Designing a minibinder against a phage-associated protein

The target is a phage-associated protein from Candidatus Thiomargarita nelsonii, or possibly one domain of it. Its sequence is: MLNCYDVAKYFIAQIDEDAGDLVSNLKLQKLVYYAQGINLALSDQPLFPEALEAWIHGPVVPVLFHTYKRAGAIPPPGDMDFSIYCVQTREVLDEVYTVFGQFSAWKLYQMTHEEPPWKNTPVGHEISFEAMRDYFKTQVVT

We start from this 64-residue helical minibinder: MIKELVEEIKEILEYLKKTDPEVKRFLEQSEKEREEFKDELTEEQLEESFIEVAIPVLKRILKR

Folding the sequences together gives this model.
Amino acid sequence: MLNCYDVAKYFIAQIDEDAGDLVSNLKLQKLVYYAQGINLALSDQPLFPEALEAWIHGPVVPVLFHTYKRAGAIPPPGDMDFSIYCVQTREVLDEVYTVFGQFSAWKLYQMTHEEPPWKNTPVGHEISFEAMRDYFKTQVVT
Amino acid sequence: MIKELVEEIKEILEYLKKTDPEVKRFLEQSEKEREEFKDELTEEQLEESFIEVAIPVLKRILKR
């Protein structure tokens, strides 16, 4: 099982600065959230064990947020070991980045606010894996 | 003005936090997120997000 930092680094490595791609901490949290939800829907297993919380600005992994809490764009990661990402995981993460990575952090915040996992969780409380799995099973095509 | 609405809602919630732990948690979270995202989000966006989430909190209180 990966941890939330492994997933975050995968997305940060996808940033194409030459194409003008920018990923803030807020946007990173949304991408990591969608990765967890979609993985739960497809495999019934979490991609990482760390909890998501319902913040005012959408789902956040608090331990991950504290790692990247800086204004502006997140710099590319250093050396990465891509062997920890199996083919199925890479397929999920690449699809999440392709679909959701094209939206701004503000748009992703708005999208998560309309979705039951965040909407049905009181602010400051954990969004359960069950809530994410149940919602994202209705959204994925298998 | 949306700023005036934000301040009125905050005054109400500041009063209620003394007897409602979830209001206290919400206000603490609101101040934390404002500080964390002030360099990424505009004041208008921070005001909009606050009101959107504060209204359900108020509605819950009014129904009990």

The site on the target includes a loop carrying W55, I56 and H57, along with helical residues such as L26, F65, K69, W106, Y109 and W118. Every structure and change in binding here is a computed prediction, not a measurement. Mutations are always in the binder, and each mutant is compared with the baseline, the best design so far.

What happens if we make E36Q and L46A? Predicted affinity falls. E36 forms a salt bridge with target K69, whereas neutral glutamine keeps only the contact with target F65. L46 has little contact to lose, so the missing charge pair is the likelier cause.

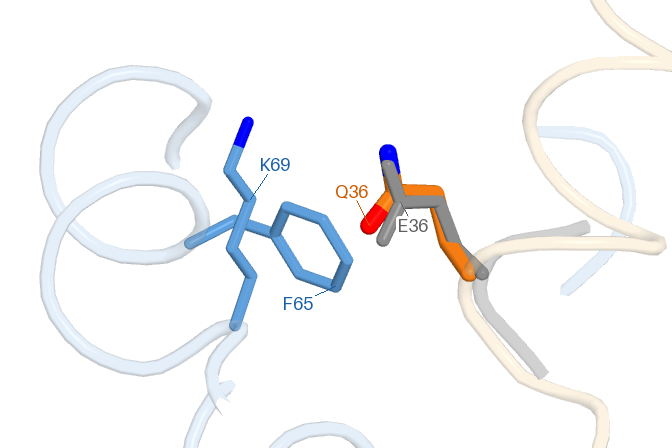
E36Q beside target F65 and K69, with the old side chain gray, the new one orange and target residues blue. Throughout, dashed lines are the polar contacts of just the one model drawn; the text follows the consensus of the predictions, so the two can differ.

How about K32M with Q45L? This mutant ranks far lower. Methionine keeps lysine's contact with target W55 and adds target F65, H66 and K69, but leucine only grazes target W106, where Q45 rested. The binder also shifts, losing contacts with target V123 and H125, which may outweigh the new packing.

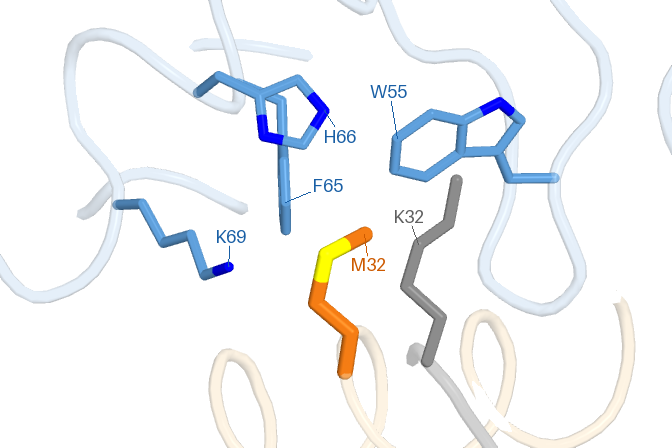
K32M among target W55, F65, H66 and K69.

What do E33Y and Q45M do? They bring a large predicted loss, and the binder cannot be placed reliably. E33 hydrogen-bonds to the backbone of target I56 and H57 and to that histidine's side chain. A bulky tyrosine probably cannot reproduce this network, though Q45M may contribute too.

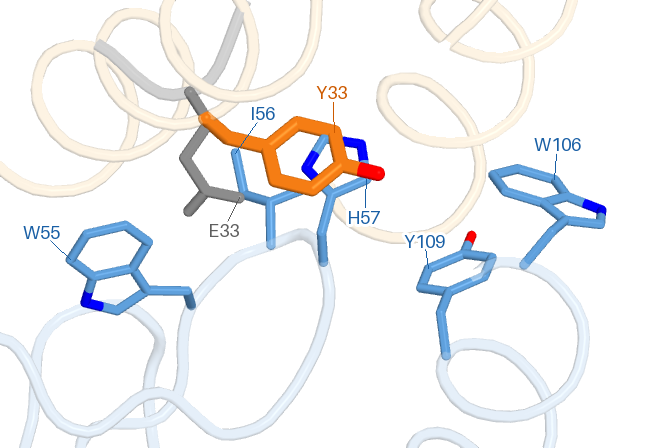
E33Y overlaid on the baseline pose, near target W55, I56 and H57.

Suppose we combine F26S and Q45F: where does that lead? Predicted binding is much weaker. The new ring lies against target H57, W106 and Y109, but serine hardly reaches target I56 and V123, which F26 covered. Binder L41 also loses target W106. The added ring apparently cannot make up for these losses.

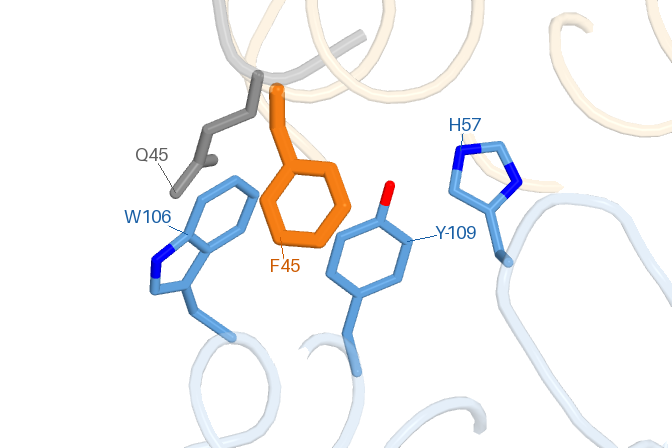
Q45F with target H57, W106 and Y109.

What should we expect from E22L and F37S? Predicted affinity falls sharply, with no dependable pose. F37 sits among target L26, W55, H57 and F65, a largely hydrophobic space that serine is probably too small and polar to fill. Leucine also cannot make E22's hydrogen bond to target H125.

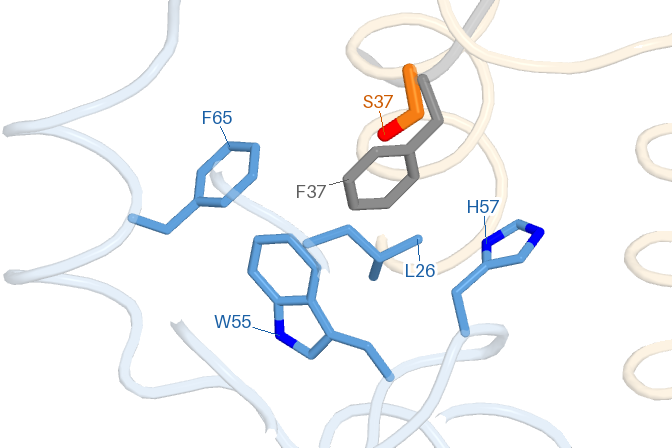
F37S overlaid on the baseline pose, with target L26, W55, H57 and F65.

How do E52A and V53T fare? They give a predicted gain and enter the baseline. Alanine gives up hydrogen bonds to target Y109 and H113, but also removes a negative charge close to target E114. Threonine, shaped much like valine, still meets target I56 and W118. Relief of repulsion is a plausible explanation, although neither mutation is tested alone.

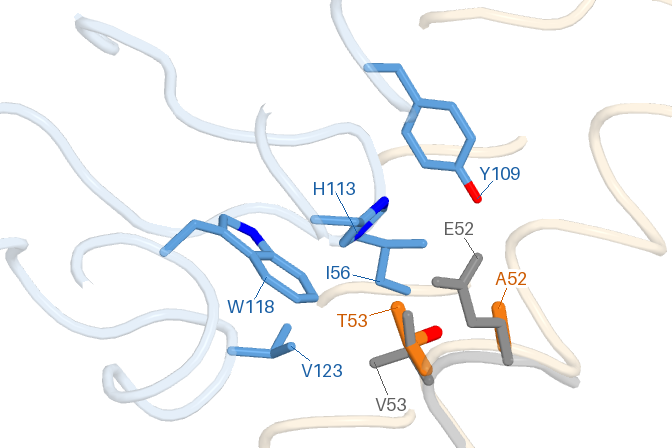
V53T and E52A with target I56, Y109, H113 and W118.

Where do S30T and T53I take us? The mutant ranks far lower. Position 30 only brushes target I56 before and after. Isoleucine at 53 keeps target W118 but loses target I56, and binder F26 parts from target V123. Perhaps this corner has little room for extra bulk.

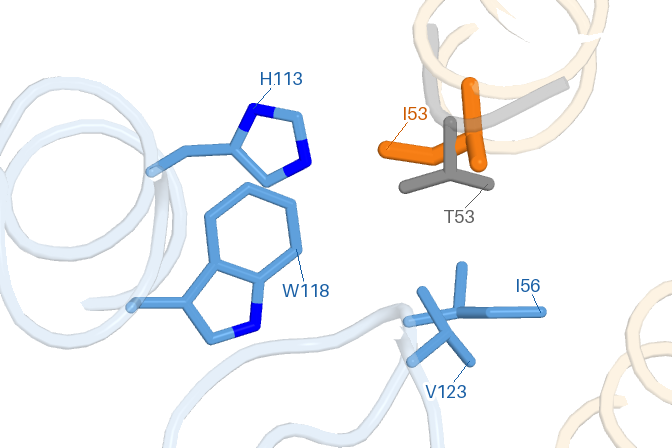
T53I near target I56, H113, W118 and V123.

What if we introduce E33W and E48Y? The pair is predicted to weaken binding greatly, and no convincing complex forms. E48 rested against target W106, but we cannot tell what tyrosine does there. Tryptophan at 33 lacks the carboxylate that bonds to the target loop, a likely source of the loss.

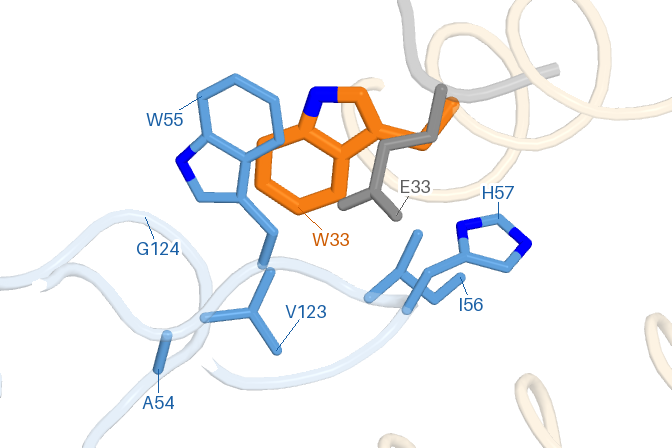
E33W beside target W55, I56 and H57.

And E33P with Q45N? Predicted binding is far weaker, and the binder's placement is uncertain. Proline removes the side-chain hydrogen bonds to the target loop and may also distort the binder's second helix. The effect of shortening Q45, beside target W106, cannot be separated out.

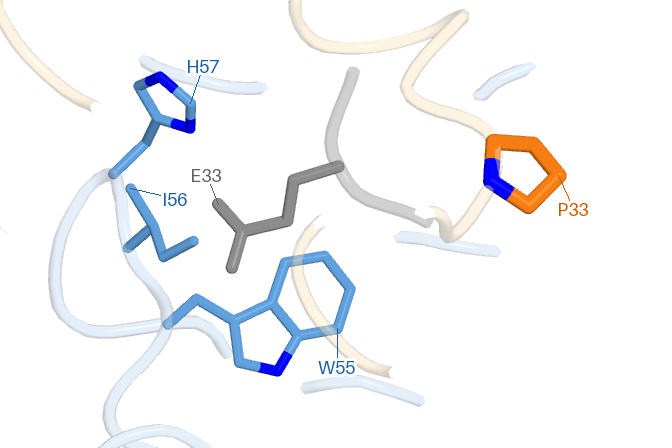
E33P overlaid on the baseline pose, with target W55, I56 and H57.

What comes of F26Y and S30D? The result is a large predicted loss. Tyrosine keeps the contacts with target I56 and V123, while aspartate presses on that same isoleucine, which serine only skimmed. Binder Q29 and K32 both lose target W55. Setting a charge against a hydrophobic side chain may be costly, as may the added hydroxyl.

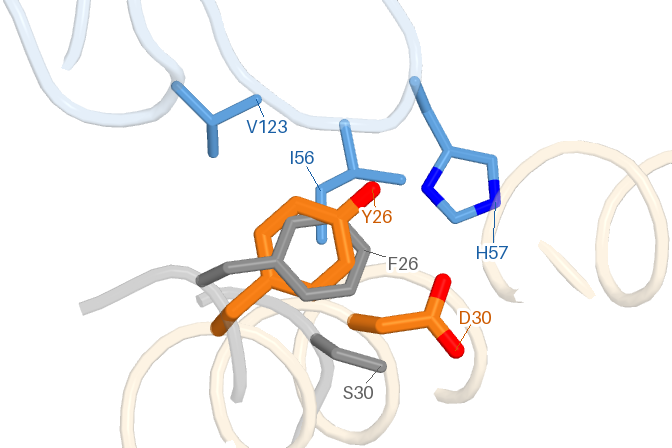
F26Y and S30D with target I56, H57 and V123.

How does the binder respond to F26A and E33L? Its predicted affinity falls steeply, and no reliable pose emerges. Alanine removes the ring that covered target I56 and V123. Leucine is roughly glutamate's size, but its side chain cannot hydrogen-bond to the target loop. Either change could account for the fall.

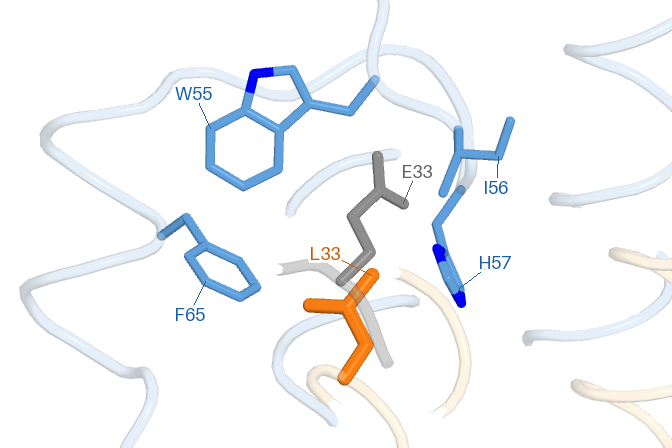
E33L beside target W55, I56, H57 and F65.

What about P21E and E36D? Predicted binding is stronger, and this mutant becomes the baseline. Aspartate stays against target F65, with a backbone hydrogen bond to target K69 replacing the salt bridge. Binder E40 gains a hydrogen bond to the backbone of target L26. Position 21 makes no lasting target contact either way, though replacing proline might affect the helix, so the credit cannot be assigned.

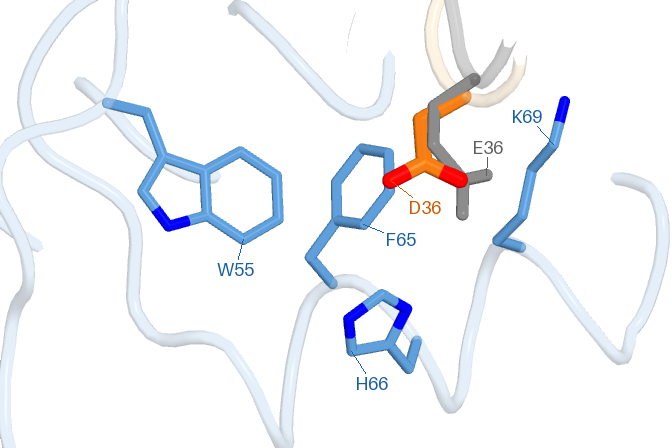
E36D with target W55, F65, H66 and K69.

Which way do K32Q and E40K move the prediction? They are predicted to weaken binding severely, leaving the pose unresolved. K32 has only a glancing contact with target H66, whereas E40 hydrogen-bonds to the backbone of target N25 and L26. Lysine's charged amine cannot accept such bonds, making E40K the stronger suspect.

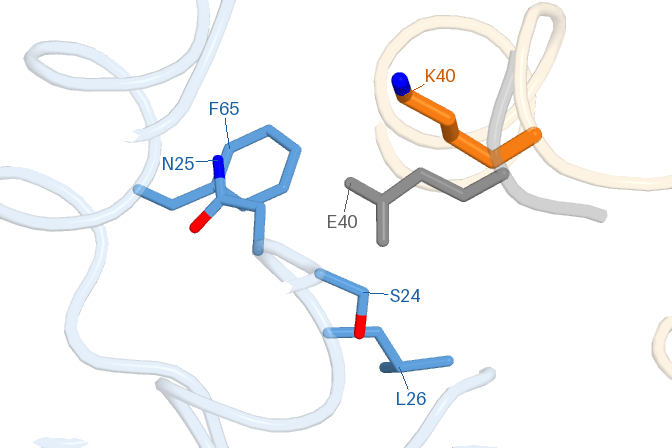
E40K overlaid on the baseline pose, near target S24, N25 and L26.

What follows from F26L and F37A? This mutant ranks much lower. Leucine still reaches target I56 and V123, but alanine keeps only target H57, losing the target's L26, W55 and F65. As with serine at 37, the result suggests that this space needs a large side chain.

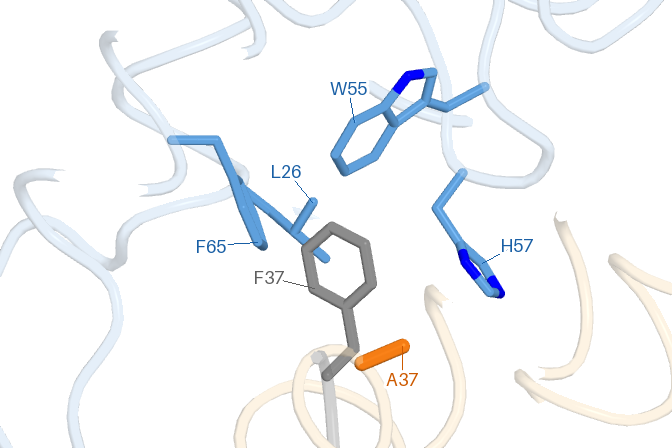
F37A among target L26, W55, H57 and F65.

How would E33K and S49N do? They produce a large predicted loss, with no trustworthy pose. E33 and S49 both hydrogen-bond to target H57. Reversing one partner's charge while enlarging the other probably disrupts the fit around that histidine.

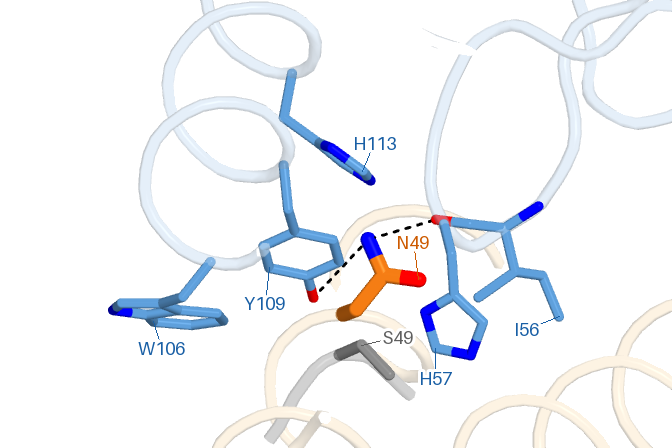
S49N near target H57, W106 and Y109.

What is the effect of Q29L and E35R? Predicted binding is weaker. Leucine keeps glutamine's contact with target V123 but loses target W55, and binder F26 loses target V123. Arginine makes no lasting contact where glutamate grazed target K69. The thinner packing may explain the result.

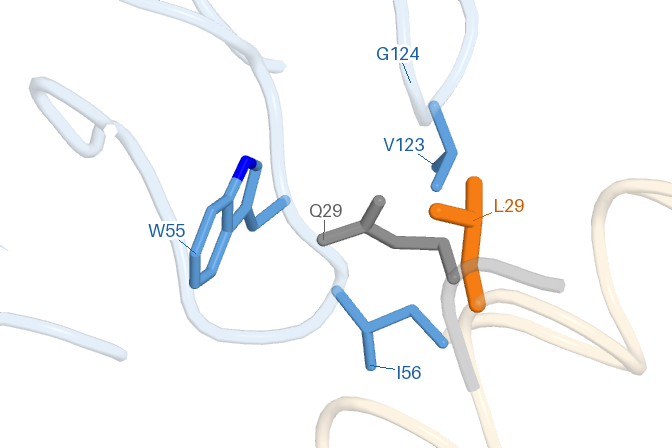
Q29L with target W55, I56, V123 and G124.

The best design overall carries P21E, E36D, E52A and V53T, and ranks far higher than the start. Its sequence is: MIKELVEEIKEILEYLKKTDEEVKRFLEQSEKEREDFKDELTEEQLEESFIATAIPVLKRILKR

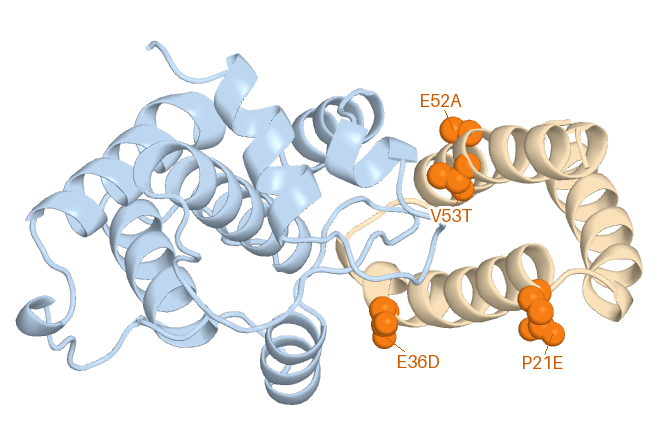
The final complex, with the target pale blue, the binder pale orange and side chains that differ from the start as orange spheres.

So what does this target want from a binder? The predictions favor glutamate at 33, bonded to target I56 and H57, and at 40, bonded to the backbone of target N25 and L26. They favor phenylalanine at 37, among target L26, W55, H57 and F65, and at 26, over target I56 and V123. Around these, the preferred binder has Q29 on target W55, Q45 on target W106, a small hydrogen-bonding S49 at target H57 and a compact T53 against target I56 and W118. Its D36 and D39 meet target K69, the latter through a salt bridge.

Because mutations come in pairs, these preferences remain inferences. The predictions argue against replacing either anchoring glutamate, shrinking the phenylalanines, enlarging position 53, or placing negative charge against target I56 or near target E114.